The target is a GIY-YIG nuclease family protein from Pseudomonadota.

Target sequence: MYVLKPGIKRDPVRRWALPDRIFFGHGACYILAGVYLAAPPLARFHAERIIPAEGLPGAHVYVTDGRLAFDYHGYSLRTRLLAHHRRGWAARFEGWEGTVEPADFPLLDTPALNARRMLGPDQYLHDPIPRARAFIARVDHAEAAGRALKRALETAAPDA

Starting nanobody, numbered sequentially: QVQLQESGGGLVQPGGSLRLSCAASGGSSPFQLMSWVRQAPGEGREWVSSIWVDQGRTFYADSVKGRFTIARDNVKNTLYLLMDSLKSDDTAVYYCAKLDLDLSAEEILHWGQGTQVTVSS

Modelled complex:
Amino acid sequence: MYVLKPGIKRDPVRRWALPDRIFFGHGACYILAGVYLAAPPLARFHAERIIPAEGLPGAHVYVTDGRLAFDYHGYSLRTRLLAHHRRGWAARFEGWEGTVEPADFPLLDTPALNARRMLGPDQYLHDPIPRARAFIARVDHAEAAGRALKRALETAAPDA
Amino acid sequence: QVQLQESGGGLVQPGGSLRLSCAASGGSSPFQLMSWVRQAPGEGREWVSSIWVDQGRTFYADSVKGRFTIARDNVKNTLYLLMDSLKSDDTAVYYCAKLDLDLSAEEILHWGQGTQVTVSS
């Protein structure tokens, strides 16, 4: 798991200079989710948020149809996204816990984001919306979703 | 215990059609992915198509897209693969697979016994 150097999120120039995967994985995940939902490449997706227990890091926002999820990693089974997130944070913070709930607020609205201590799109060095749109457009979504299912079949526990 | 039984395989000429069936019994989980996977002689297993049982969304490998259709009859608990425009490259044993997911991130994959499809002139 990539660990972001201290202070980068507070420096608009250094944050903007991050590669897309790091940018959308560390602080801009809700921008990616909001842009996905504004013109969804696959139907029936909605946003969810991982809310860590009080005082712990590891908040995250992704989109899902309940079975597949999409975030900065691309497509994966929702269960695998959640397991990977828990395992990664538990390695850093023993006993890490979090809950999952719908992200039912406007993900691209600056007042709504600021109320939740998130930056609005107009508070980045440059507009992150076209950046998220380009990231999403580089993906062949039906094919990538199929590859995620193929991978799940190849690595699932065998029938006992 | 999940049990999967394929049928409908056989010998067909190029350009022909077949419908495979997979009768499923046993097991339950909140999320079920049913799939067709094929294996030609001397080759590894190749994913063909999948469907989420409860929502109905389908997925296809590029090699079969536009020629094959996956479908499910929820009343009969039966998975189908409708194969059109068959080519010699489609010759393989076709397996039905069921991936059961639970909320604790447990993933259990069940396999059928397979049905032979042979495309030959």

All structures and binding effects here are computed, not measured.

Round 1. Following F59→P/H110→R, the complex shows impaired predicted binding. Neither this variant nor the starting nanobody, our template, docks convincingly, so contacts can't explain the result. Proline removes an aromatic ring and a backbone NH from CDR2, while arginine adds positive charge to CDR3.

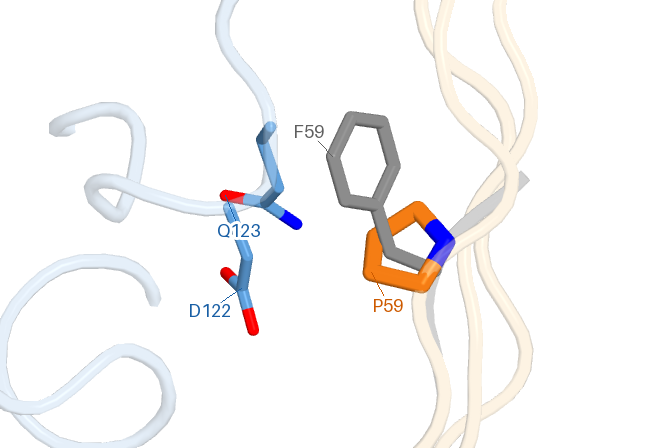
F59→P near target D122 and Q123, with the template laid onto the variant's pose (old side chain gray, new orange, target blue). Dashes in these pictures mark polar contacts in a single prediction; the description keeps to bonds found in a majority of the models.

Round 2. When introduced into the template, Q55→Y/F59→S impairs modelled binding. CDR2 gains a ring at one position and loses one at another, but without a reliable pose neither change can be tied to a contact.

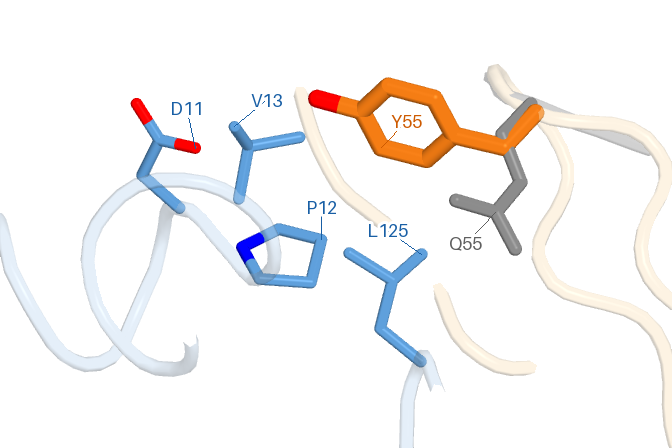
Q55→Y overlaid in the variant's pose, with target D11, P12, V13 and L125.

Round 3. With F31→G/L109→Y in place, the binder is predicted to underperform the template. Glycine may loosen CDR1, and tyrosine needs more room in CDR3, though the docking is too uncertain to check either idea.

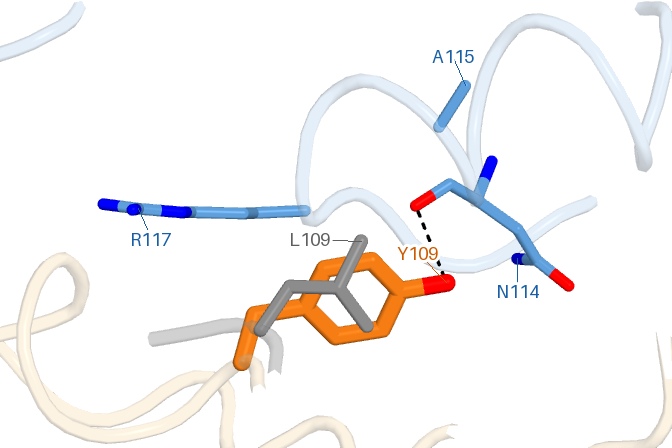
L109→Y overlaid in the variant's pose, with target N114, A115 and R117.

Round 4. The S35→D/L101→E variant gives a predicted affinity loss. CDR1 and CDR3 each acquire a carboxylate, which is costly to bury without a partner. Whether either is buried against the target is unclear.

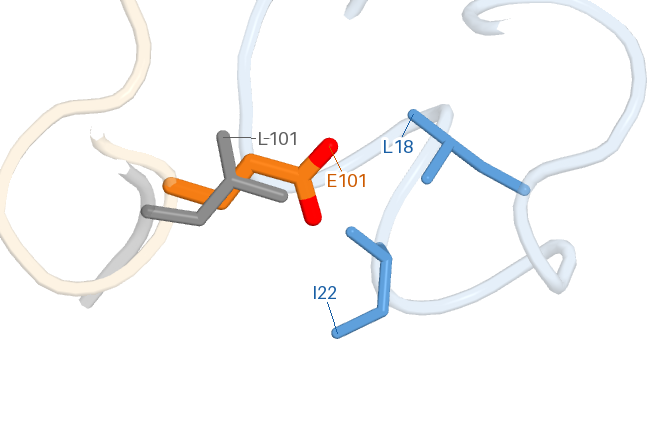
L101→E overlaid in the variant's pose, beside target L18 and I22.

Round 5. Owing to F59→M/D102→G, the modelled complex weakens. Methionine keeps the CDR2 position hydrophobic but lacks a flat ring, and glycine frees the CDR3 backbone while removing a charge. No dependable contacts separate these effects.

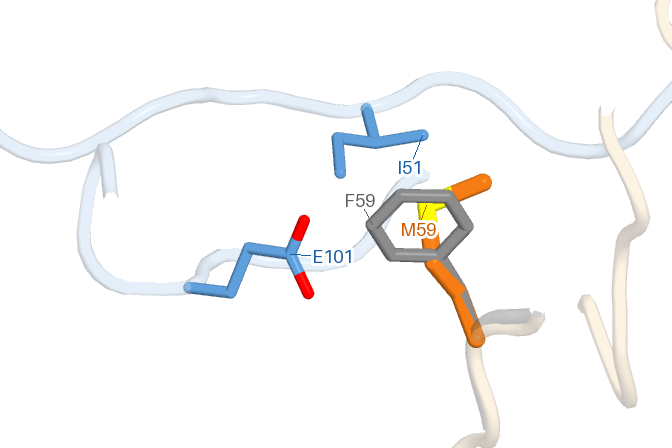
F59→M overlaid in the variant's pose, beside target I51 and E101.

Round 6. Following L33→D/E107→D, computed binding declines. A hydrophobic CDR1 side chain becomes charged, and a CDR3 acid loses one methylene of reach. The binder's placement remains unsettled.

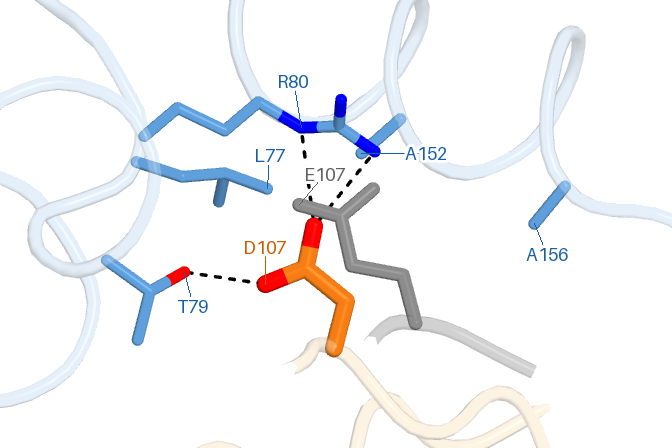
E107→D with target L77, T79, R80, A152 and A156.

Round 7. Introducing F59→I/L99→V impairs predicted binding. Both replacements, in CDR2 and CDR3 respectively, are smaller and β-branched. They might fill space less well, but there is no trustworthy interface to inspect.

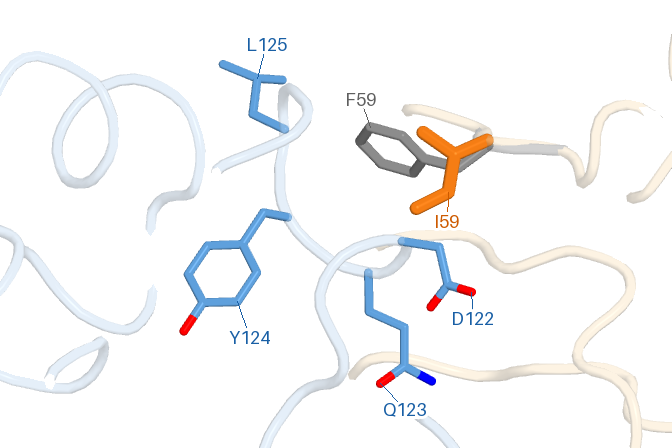
F59→I overlaid in the variant's pose, with target D122, Q123, Y124 and L125.

Round 8. With S35→K/L99→I in place, the binder is expected to trail the template. A small CDR1 residue becomes long and cationic, while the CDR3 mutation only moves a branch point. The pose is again too doubtful to supply a cause.

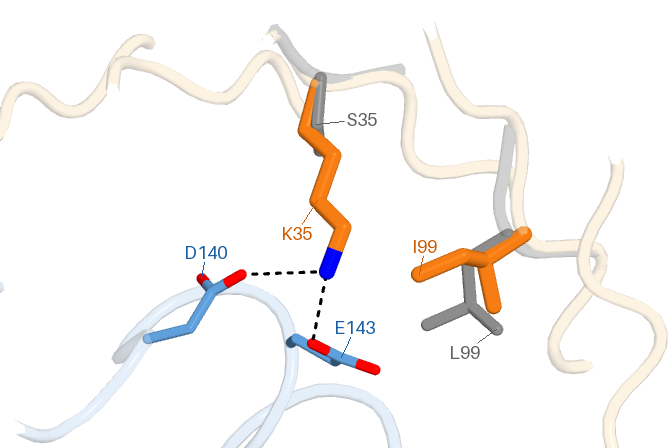
S35→K/L99→I overlaid in the variant's pose, with target D140 and E143.

Round 9. The D54→G/L109→Y variant loses predicted affinity and has no settled pose. CDR2 gives up an acid as CDR3 gains a ring. Tyrosine at 109 has now featured in two setbacks, though never alone.

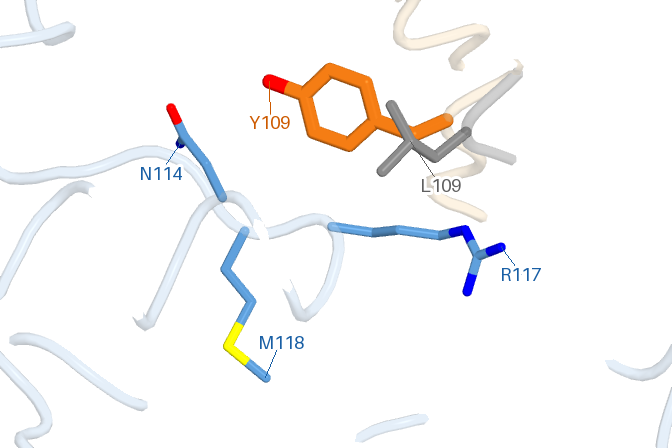
L109→Y overlaid in the variant's pose, with target N114, R117 and M118.

Round 10. Owing to L33→A/R57→F, the computed complex weakens. CDR1 loses hydrophobic bulk and CDR2 trades a positive charge for a ring. The docking stays too ambiguous to say which matters.

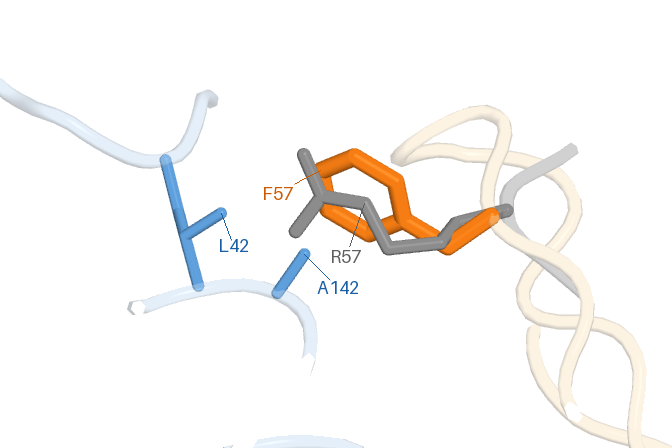
R57→F overlaid in the variant's pose, beside target L42 and A142.

Round 11. Following S50→G/D54→I, the complex shows poorer predicted binding. Two polar CDR2 side chains disappear, possibly along with hydrogen bonds that shape the loop, though no reliable contacts back this up.

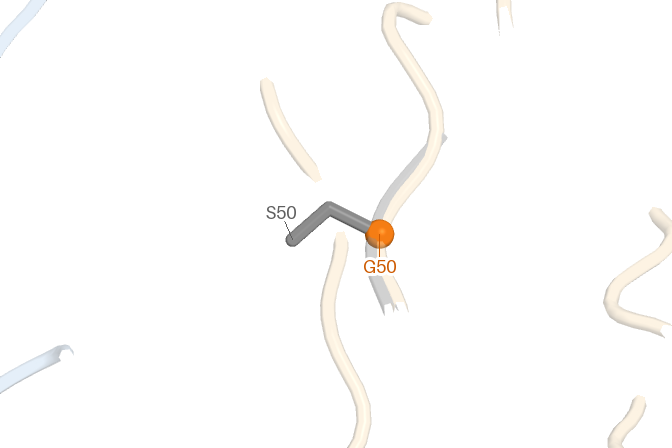
S50→G overlaid in the variant's pose, with no target residue close enough to draw.

Round 12. When introduced into the template, F59→W/H110→N impairs modelled binding, and placement is still uncertain. CDR2 gets a larger ring and CDR3 a small amide. Every replacement of F59 so far has accompanied a loss, which suggests that phenylalanine suits the position, although each came with a second mutation.

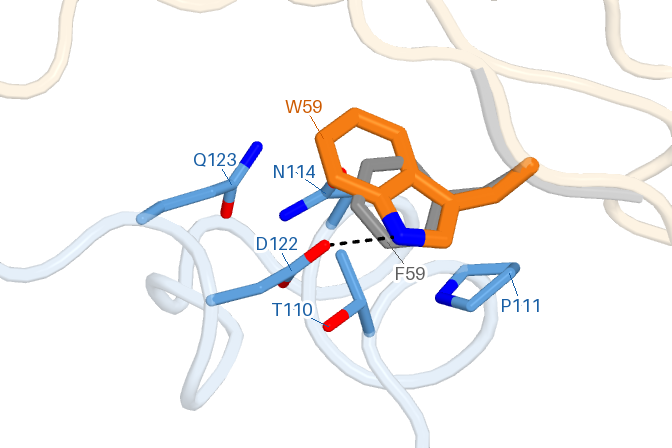
F59→W overlaid in the variant's pose, with target T110, P111, N114, D122 and Q123.

Round 13. With Q55→N/L103→S in place, the binder is predicted to outbind the template by a wide margin, and it replaces the starting sequence as the template. There is now a credible pose, in which N55 in CDR2 grazes target R67 and S103 in CDR3 grazes target R78. Such light contacts hardly explain so large a gain. A small polar serine may sit more comfortably than leucine beside an arginine, or may let CDR3 settle differently, but neither mutation is tested alone.

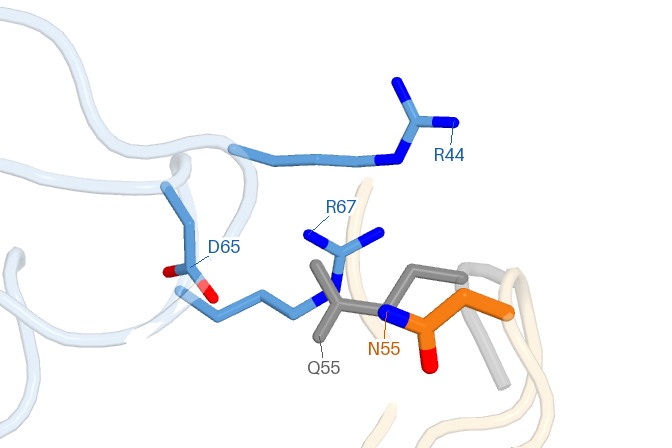
Q55→N with target R44, D65 and R67.

Round 14. The N55→Q/R57→E variant gives a predicted affinity gain and becomes the template. Where N55 only brushes target R67, the restored, longer glutamine rests against target R44. Nearby in CDR2, R57 skims target A43 and D65, whereas E57 forms salt bridges with target R44 and R67. An acid plausibly suits these two arginines well enough to offset the like charge of target D65 close by. Binder V37 also gains packing against target L153, and binder W52 against target L149, so the benefit may be spread across the interface.

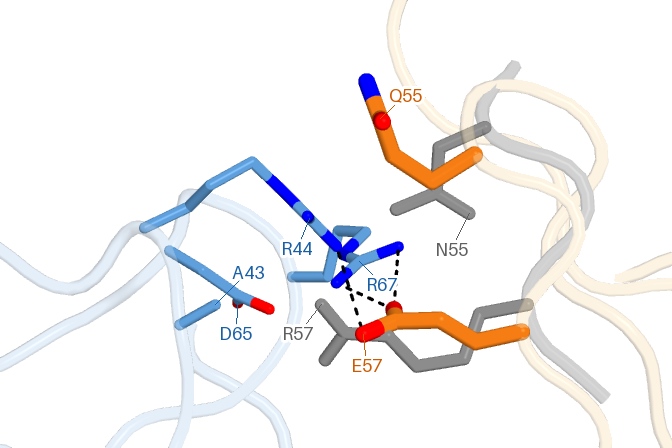
N55→Q/R57→E with target A43, R44, D65 and R67.

Round 15. Owing to F31→I/D102→S, the modelled complex strengthens, and both mutations carry forward. In CDR1, F31 lies against target G66 and R67, which I31 only just reaches. In CDR3, D102 makes glancing contact with target R78 and T79, and S102 keeps only the touch on T79. Binder Q55 picks up packing with target R67, but W52 loses its packing with target L149 and E57 its salt bridge to target R44. These contacts don't readily explain the gain, though smaller side chains may let the loops seat with less strain.

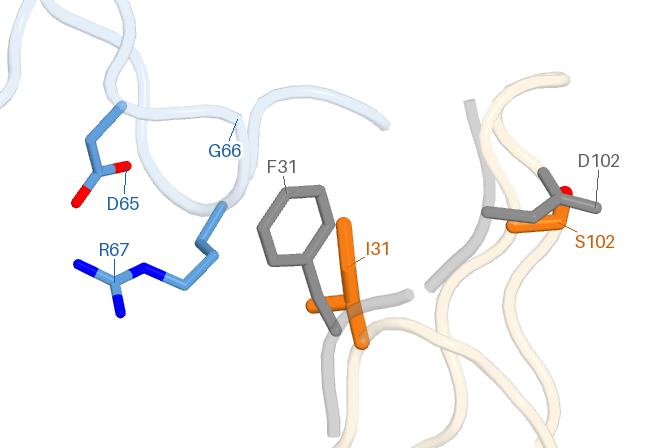
F31→I/D102→S with target D65, G66 and R67.

Round 16. Following S50→R/L101→Y, predicted binding is severely impaired, so the template stays. In the template, S50 in CDR2 lightly touches target L149, and L101 in CDR3 brushes target R67, L77 and T79. The variant no longer docks reliably. Both replacements are bulkier and one brings charge toward a leucine, so crowding or charge burial is plausible, with either mutation potentially responsible.

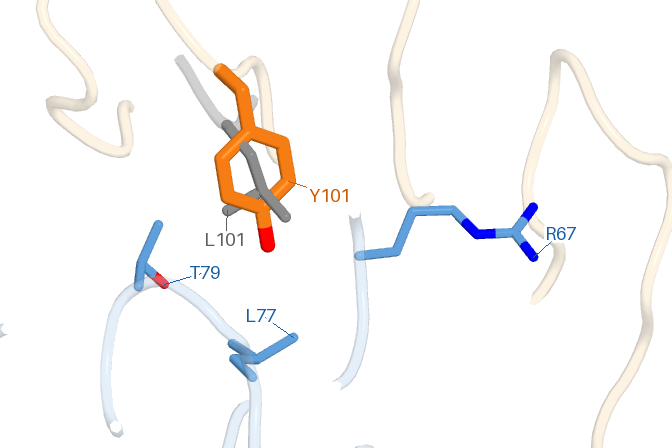
L101→Y with the variant laid onto the template's pose, beside target R67, L77 and T79.

The best design overall comes from round 15. It carries F31→I/R57→E/D102→S/L103→S and is predicted to bind far better than the start.

Final sequence: QVQLQESGGGLVQPGGSLRLSCAASGGSSPIQLMSWVRQAPGEGREWVSSIWVDQGETFYADSVKGRFTIARDNVKNTLYLLMDSLKSDDTAVYYCAKLDLSSSAEEILHWGQGTQVTVSS

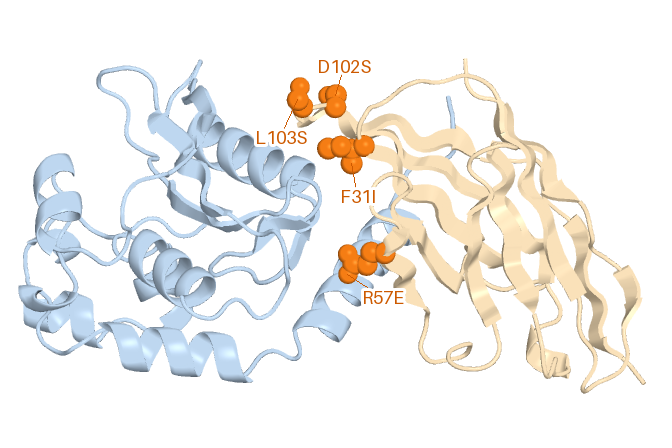
The whole final complex, with the target pale blue, the binder pale orange and side chains that differ from the start as orange spheres.

For this target, the predictions favor a largely hydrophobic binder face along the helix running through A145 to E154. Binder L33 and F59 cover target L149, with F59 also reaching A145. Binder S35, V37 and W47 gather around target L153, and W47 adds packing with K150 and E154 and a backbone hydrogen bond to E154. Just past the helix, binder L109 and W111 meet target A156 and P158 respectively, while binder R45 hydrogen-bonds to the A156 backbone. Much of this surface is framework, so it deserves as much care as the CDRs.

Around the target's arginines, the favored chemistry is more mixed. Binder E107 forms a salt bridge with target R80 and a hydrogen bond to T79, and the small A105 fits against target T79 and L82. Binder W52 lies on target R67 and L77, and Q55 hydrogen-bonds to target R44. The best model has an acid at 57, despite nearby target D65, along with isoleucine at 31 and serines at 102 and 103.

The predictions argue against replacing F59, shrinking or charging L33, charging S35, putting tyrosine at 109, or enlarging 50 and 101 together. Since every mutation comes paired, these are tendencies rather than isolated effects.